Redesigning an antibody against the ribonuclease P protein

The target is the protein component of ribonuclease P from Flavobacteriia: MRFTLGKETKLKSKKSIELLFTEGSSIRKGPIRCVYNLINMDQPHKIGVSVSKRFFKKAPDRNRIKRLLREAYRLNQHDLITPEGKSIEMMFLFQSPKMPEFETVQQLIKKLIIELNKQHQQLED

The starting antibody Fv, with its heavy and light chains each numbered sequentially: VH: EVQLQQSGAELVKPGASVKLSCKASGYTFTESAIHWVKQRPGRGLEWIGRIAVYLSIIKYNEKFKSKATLTVDKPSSTAYMQLSSLTSEDSAVYYCARELIEDAGEIDYWGQGTTLTVSS VL: QAVVTQESALTTSPGETVTLTCRSSTGAKVLLPNLNWVQEKPDHLFTGLIGGASNRFPGVPARFSGSLIGNKAALTITGAQTEDEAIYFCALITTSQVVFGGGTKLTVL

The predicted pose of the binder on its target:
Amino acid sequence: MRFTLGKETKLKSKKSIELLFTEGSSIRKGPIRCVYNLINMDQPHKIGVSVSKRFFKKAPDRNRIKRLLREAYRLNQHDLITPEGKSIEMMFLFQSPKMPEFETVQQLIKKLIIELNKQHQQLED
Amino acid sequence: EVQLQQSGAELVKPGASVKLSCKASGYTFTESAIHWVKQRPGRGLEWIGRIAVYLSIIKYNEKFKSKATLTVDKPSSTAYMQLSSLTSEDSAVYYCARELIEDAGEIDYWGQGTTLTVSS
Amino acid sequence: QAVVTQESALTTSPGETVTLTCRSSTGAKVLLPNLNWVQEKPDHLFTGLIGGASNRFPGVPARFSGSLIGNKAALTITGAQTEDEAIYFCALITTSQVVFGGGTKLTVL
Repeated sequence: MRFTLGKETKLKSKKSIELLFTEGSSIRKGPIRCVYNLINMDQPHKIGVSVSKRFFKKAPDRNRIKRLLREAYRLNQHDLITPEGKSIEMMFLFQSPKMPEFETVQQLIKKLIIELNKQHQQLED
Repeated sequence: EVQLQQSGAELVKPGASVKLSCKASGYTFTESAIHWVKQRPGRGLEWIGRIAVYLSIIKYNEKFKSKATLTVDKPSSTAYMQLSSLTSEDSAVYYCARELIEDAGEIDYWGQGTTLTVSS
Repeated sequence: QAVVTQESALTTSPGETVTLTCRSSTGAKVLLPNLNWVQEKPDHLFTGLIGGASNRFPGVPARFSGSLIGNKAALTITGAQTEDEAIYFCALITTSQVVFGGGTKLTVL
């Protein structure tokens, strides 16, 4: 089983990001928000990560939190369930002034994936 | 430092149109949405609409969608609101306010307001 | 159609702790985590104070704090100062709309 995040899995265009935040759905667990949209196309899921410049002014601090978010998703990505023939575009946002520990980030990402799966099952039902 | 500098006070006649401006500085304009808000004495704050800058995606308060037109000019980092068919009910102070797209749901900086007086 | 309700006016004294509240008439507690607090001082000076119900924006004095209590959002000023005399609005912000409360006039005597 692969735990890699290649280029094709990165959400990076300004167009896609703005459209995601304008049209997408949102869920939150503690300081982590996930904004997501289901895409009617069978393609790799796309993920982005973001850390508020308002709370973390130093780039090294933001990059550390972004790495924690990516790593937590990478290790748990295979628990994400999406409807057949669809993919998901999503952005994980860290929105708190407190520097997090990895264990906390991973538990919140796991909870967000569980909530995403519930949302997708409700749509199929 | 983040600033939203709004255009100066306007005195206009009923039936005319006016275009108010909001110039952003101190951050990357295309990473934001700009909200427009109306304030009349005793009437509190009314949200007019939001324009997400990069794609110019607009959401209007239904009350204002035939009154207001939101646009942006990316090269000048300026948001605009045009108000049409002016009446005395449009006399108010109008604000622009910033929402960073990736800090969605948080409006942090406000412009100083533009006073519009519609008088015959 | 969400309606947001605030106290119309409150009076406090320098050094006292005062709490302003904001309640959605729809009881939509899912919206409260996206609540903002905004301060209006004389001559139309608007300053964002708090986003995400409890996150103080940079540069906002530490005496301002936000919290959620049941189906209400609260803005607490611990050790109020005379310059805190202002109108305080709460705002529910979603992807499709923003709903402002009526504002609370805080008098500091």

Every structure and binding outcome here is a computational prediction, and none comes from an assay.

The first variant combines heavy Y54->E, heavy A104->L and light F57->D. In the starting design, our first parent, heavy Y54 in CDR-H2 lies against target K14 and K15, heavy A104 in CDR-H3 against target F21, and light F57 in CDR-L2 against target R54. The predicted binding outlook is negative. No reliable bound structure emerges, so we cannot tell whether the fault lies in losing the rings, adding charge or enlarging the alanine.

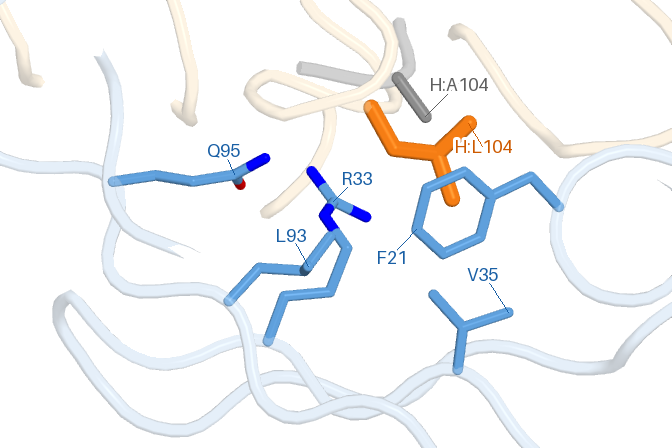
Heavy A104->L beside target F21, R33 and L93, with the old side chain gray, the new one orange and target residues blue. In every panel, a dashed line is a polar contact in that particular model; only those that persist from model to model count as bonds in the text.

Next come heavy Y54->G, I57->V and D108->E. Heavy Y54 covers target K14 and K15, heavy I57 in CDR-H2 rests on target L19 and T22, and heavy D108 in CDR-H3 forms a salt bridge with target R54. The computed call is weakened binding. This complex is also too uncertain to read, though trimming the CDR-H2 side chains may leave the target helix poorly covered.

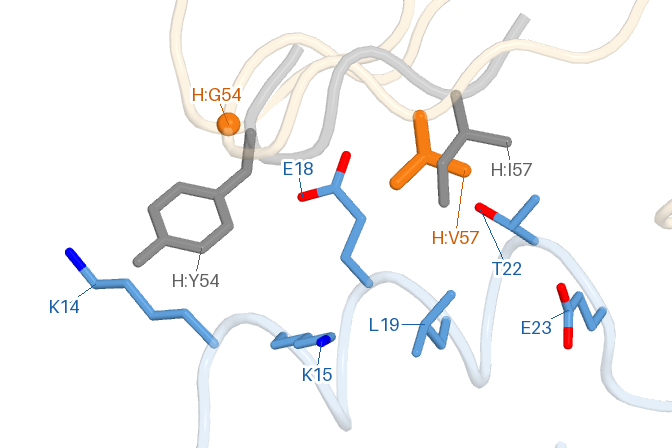
Heavy I57->V and Y54->G with target K14, K15, L19 and T22.

Light N34->D changes a CDR-L1 residue that hydrogen bonds to target R33. By the model's reckoning, this variant is a far stronger binder, and it becomes the parent. The aspartate forms salt bridges with target R28 and R33. It is nearly the same shape as asparagine, so the likely benefit is a negative charge placed where the target's arginines can reach it.

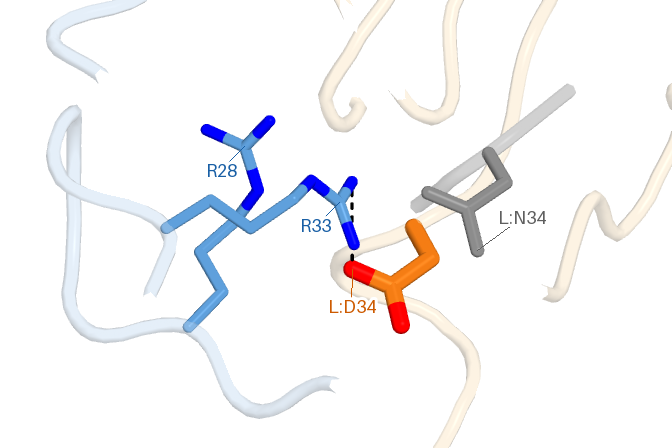
Light N34->D with target R28 and R33.

Heavy E102->K is tried with light N55->I and P58->K. Heavy E102 in CDR-H3 hydrogen bonds to the backbone of target K53. In CDR-L2, light N55 bonds to the backbone of target Q95, and light P58 sits against target R54 and F55. The variant shows a predicted loss in affinity. Both hydrogen bonds disappear, heavy K102 lies against target I17 and F21, and light K58 ends up near target K57. Lost bonds and repulsion between lysines could both contribute.

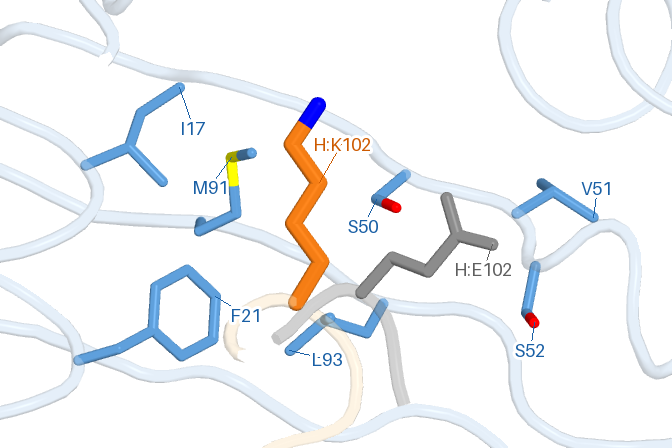
Heavy E102->K with target I17, F21, S50 and S52.

Another variant makes heavy Y54->L, I101->L and D103->N. Heavy Y54 touches target K14 and K15. In CDR-H3, heavy I101 touches target E18 and F21, while heavy D103 hydrogen bonds to target S52 and pairs with target R54. Modelled binding is impaired. The leucines keep their predecessors' contacts, and the asparagine keeps the hydrogen bond but gives up the salt bridge. Heavy T30 also loses its bond to target K14. No single swap can be blamed.

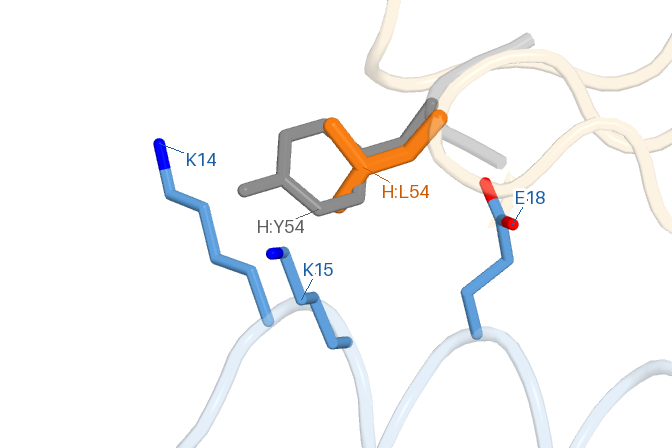
Heavy Y54->L with target K14, K15 and E18.

Tyrosine then goes into three places: heavy E102->Y, light F57->Y and light T95->Y. Heavy E102 bonds to the backbone of target K53, light F57 leans on target R54, and light T95 in CDR-L3 bonds to the backbone of target G24. This variant is predicted to bind far more weakly than the parent. The model cannot place it with confidence, so crowding by the new rings is only a guess.

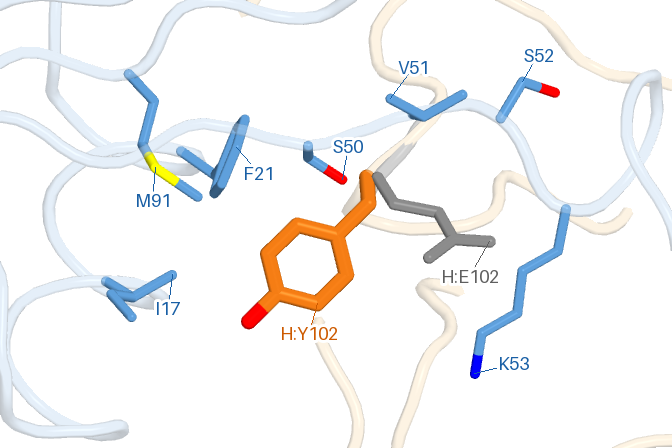
Heavy E102->Y with target I17, F21, S50 and K53.

Heavy Y54->L returns alongside heavy G105->Q and light L31->D. Heavy Y54 lies against target K14 and K15, heavy G105 in CDR-H3 only grazes target R33, and light L31 in CDR-L1 has no lasting contact. The computed outlook is positive, and all three swaps pass into the new parent. Heavy L54 keeps the tyrosine's contacts and light D31 still makes none, while heavy Q105 lies along target R33 and hydrogen bonds to it and to target S26. A polar side chain where glycine had none is a plausible source of the gain, although it is not tested alone.

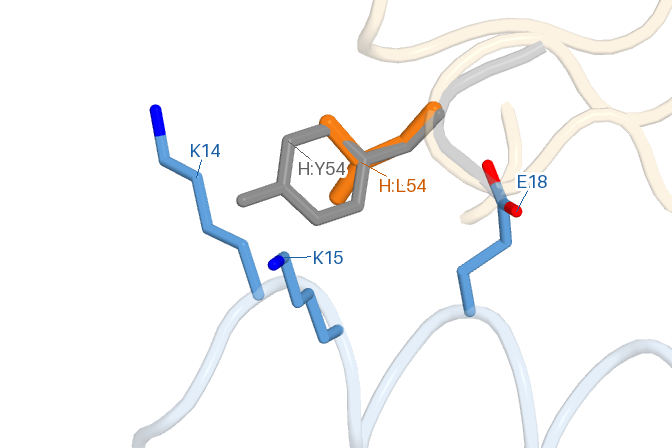
Heavy Y54->L with target K14, K15 and E18.

Light P33->Y replaces a CDR-L1 proline that just brushes target R28. The predicted call is essentially unchanged, so the parent stays. The tyrosine rests on target R28 and G30, but light G52 loses its backbone hydrogen bond to target R28. The two effects may cancel.

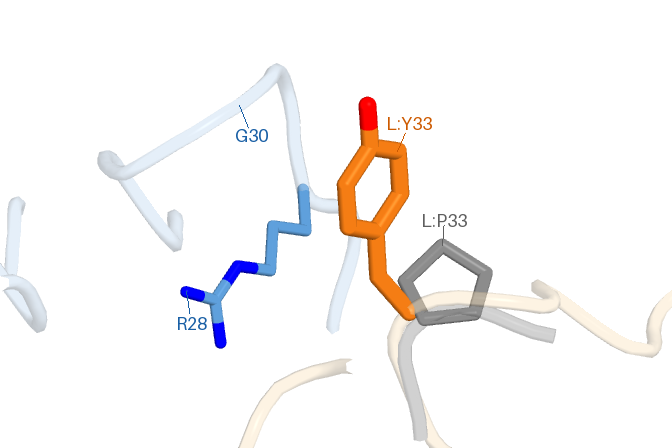
Light P33->Y with target R28 and G30.

Light F57->P removes the ring that leans on target R54. The model rates this variant about as good a binder as the parent, which is kept. The proline only skims target R54 and F55, while heavy L100 comes to rest against that arginine. The ring seems dispensable, perhaps because other residues cover for it.

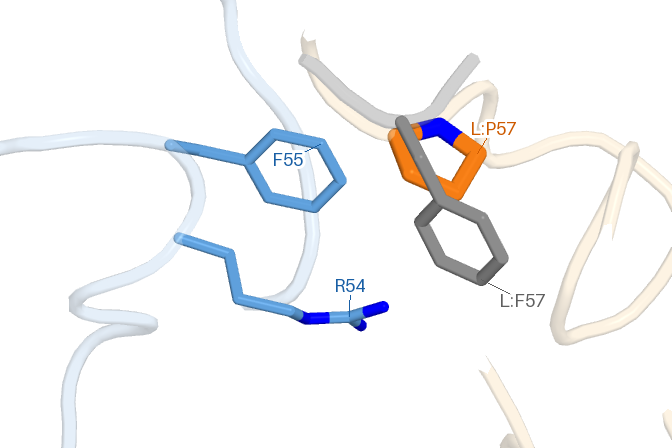
Light F57->P with target R54 and F55.

Heavy L55->Y enlarges a CDR-H2 residue that touches target K15 and E18. There is no real change in computed affinity, and the swap is left behind. The tyrosine extends to target K14 and keeps the backbone hydrogen bond to target E18, but heavy L54 loses touch with target K15 and heavy I101 with target E18. The extra bulk appears simply to redistribute contact.

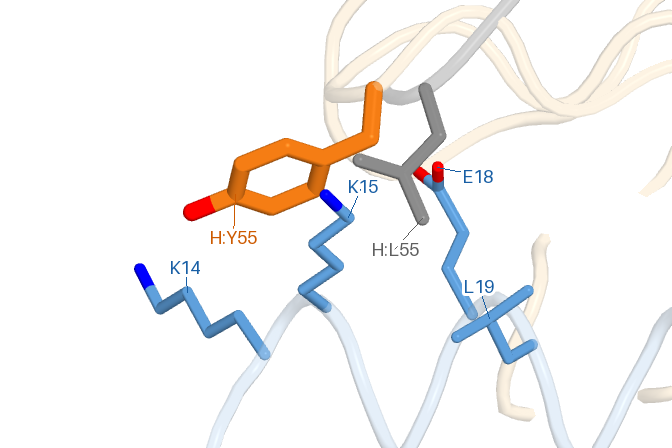
Heavy L55->Y with target K14, K15, E18 and L19.

Heavy D103->N is now made alone, at the aspartate that bonds to target S52 and pairs with target R54. Predicted binding is preserved, and the parent stands. The asparagine keeps the bond to target S52 and gains a backbone bond to target Q95. Its salt bridge may be expendable because heavy E106 and D108 can pair with the same arginine.

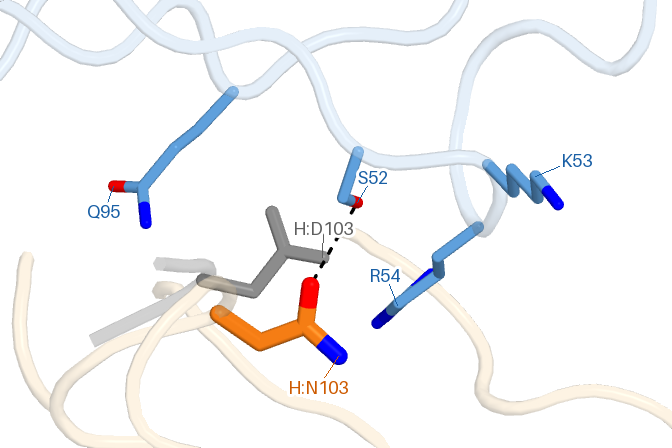
Heavy D103->N with target S52, R54 and Q95.

Heavy A104->G takes the methyl group from a residue that sits against target F21 and makes a backbone hydrogen bond to target Q95. This variant is expected to bind more weakly than the parent. The glycine makes only glancing contact with target F21, R33, L93 and Q95. The methyl probably fills a small hollow, and glycine may also loosen the loop.

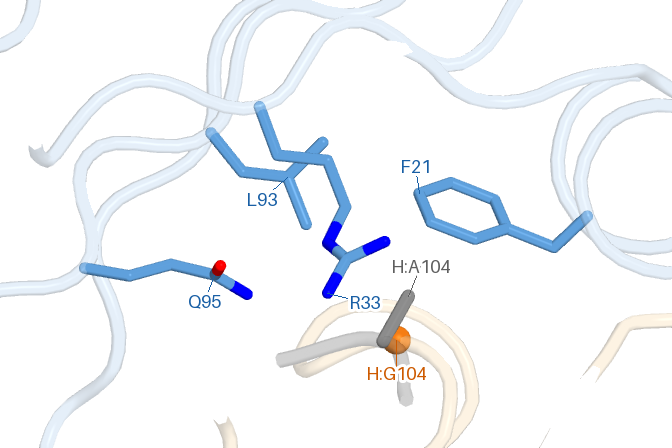
Heavy A104->G with target F21, R33, L93 and Q95.

The next variant has heavy L54->I, L55->F and E106->K. The leucines lie along target K14, K15 and E18, and heavy E106 in CDR-H3 forms a salt bridge with target R54. The modelled outlook is strongly negative. There is no trustworthy complex to inspect. A lysine facing an arginine is a natural suspect, but the reshaped CDR-H2 could matter too.

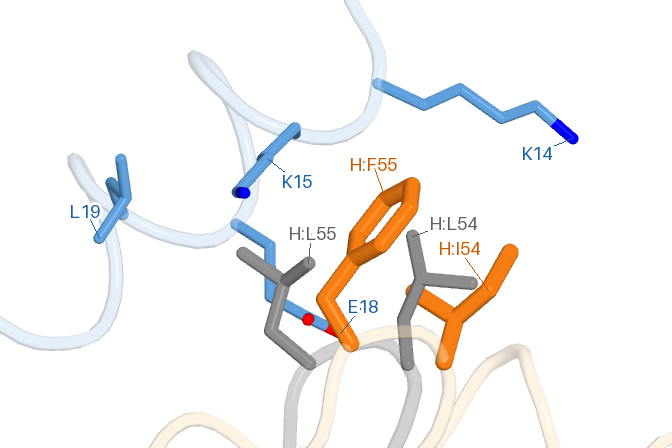
Heavy L55->F and L54->I with target K14, K15, E18 and L19.

Heavy E99->I alters a CDR-H3 residue with no persistent target contact. The computed call is improved binding, and this becomes the parent. The isoleucine makes no stable contact either. Elsewhere, heavy R50 settles against target T22 and bonds to its backbone, and heavy L55 reaches target L19. The contacts offer no direct explanation, though the swap may help seat the loops.

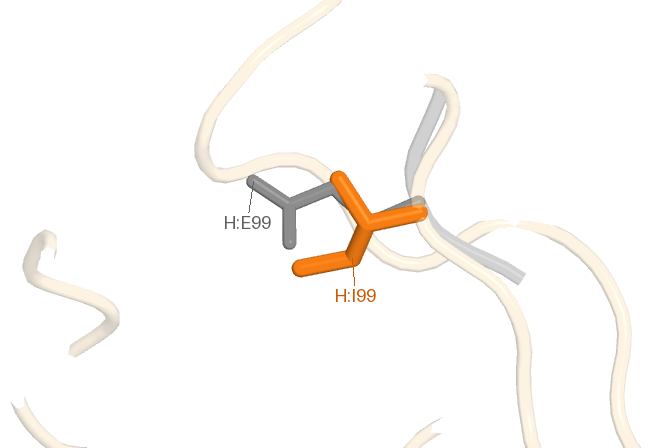
Heavy E99->I, with no target residue close enough to be drawn.

Heavy D103->N and light P33->Y are combined with light S96->K. Heavy D103 engages target S52 and R54, light P33 now lies against target R28 with a backbone bond to it, and light S96 in CDR-L3 has no regular partner. By the model's estimate, the variant binds about as well as the parent, which remains. Heavy N103 again trades its salt bridge for a backbone bond to target Q95, light Y33 rests on target R28, and light K96 grazes target E23 and G24. As before, contacts seem to be exchanged with little net benefit.

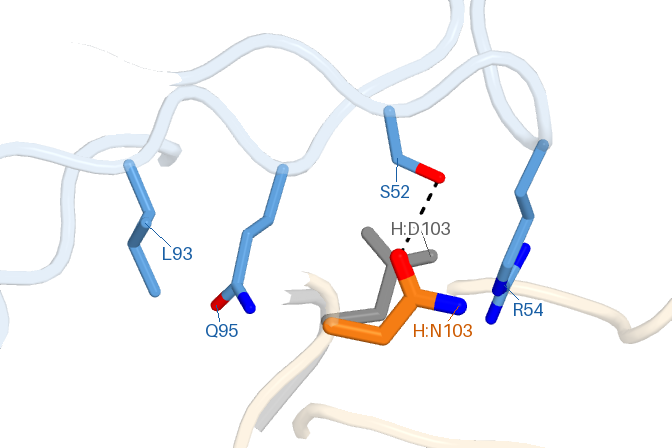
Heavy D103->N with target S52, R54 and Q95.

Heavy Q105->G and light D34->N restore two starting residues, together with light S96->E. Heavy Q105 bonds to target S26 and R33, light D34 pairs with target R33, and light S96 has no settled contact. The prediction is a loss in affinity. The glycine and glutamate make no lasting contact, the asparagine offers target R33 a hydrogen bond in place of the salt bridge, and contacts with target R28 fall away. This fits the idea that these arginines matter, without separating the swaps.

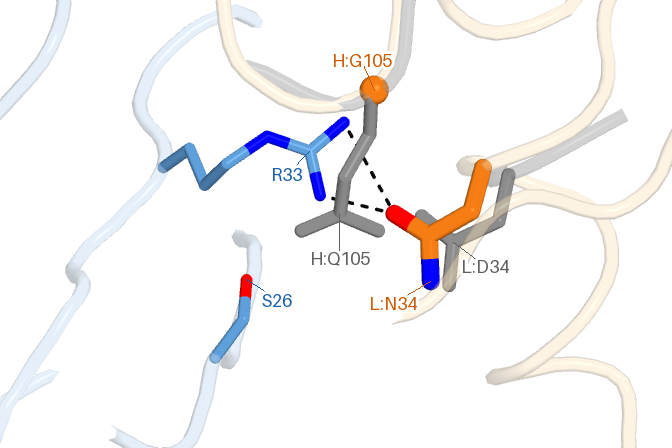
Heavy Q105->G and light D34->N with target S26 and R33.

The best design overall carries heavy Y54->L, E99->I and G105->Q with light L31->D and N34->D. It is predicted to bind far better than the start, with a confidently modelled interface.

Its sequence is: VH: EVQLQQSGAELVKPGASVKLSCKASGYTFTESAIHWVKQRPGRGLEWIGRIAVLLSIIKYNEKFKSKATLTVDKPSSTAYMQLSSLTSEDSAVYYCARILIEDAQEIDYWGQGTTLTVSS VL: QAVVTQESALTTSPGETVTLTCRSSTGAKVDLPDLNWVQEKPDHLFTGLIGGASNRFPGVPARFSGSLIGNKAALTITGAQTEDEAIYFCALITTSQVVFGGGTKLTVL

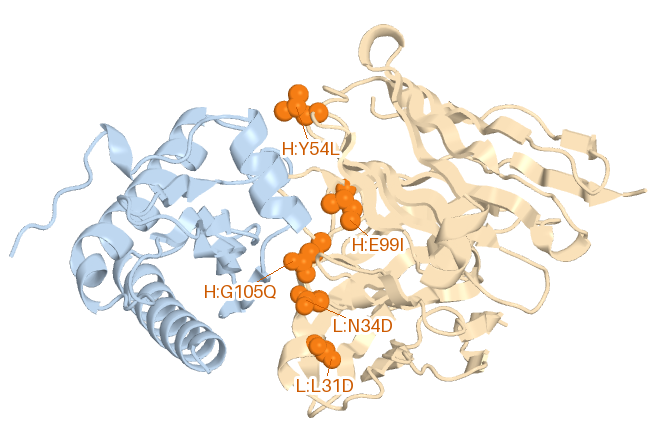
The final complex, with the target pale blue, the binder pale orange and side chains that differ from the start as orange spheres.

The predictions most clearly favor an acid at light 34, facing target R33 and near target R28. The favored design backs it with glutamine at heavy 105, bonding to target S26 and R33. Target F21 is best served by alanine rather than glycine at heavy 104, with heavy I101 alongside. Nonpolar side chains at heavy 54, 55 and 57 cover the helix from target K14 to T22, and isoleucine is preferred to glutamate at heavy 99, apparently for indirect reasons.

Around target R54, the favored design keeps acids at heavy 103, 106 and 108, although heavy 103 tolerates asparagine. Added rings at heavy 55 or light 33 bring no predicted gain. The predictions argue against glycine at heavy 104 and, less firmly because the swaps came in groups, against lysines near the target's basic residues, a trimmed CDR-H2, and tyrosines at heavy 102 and light 95.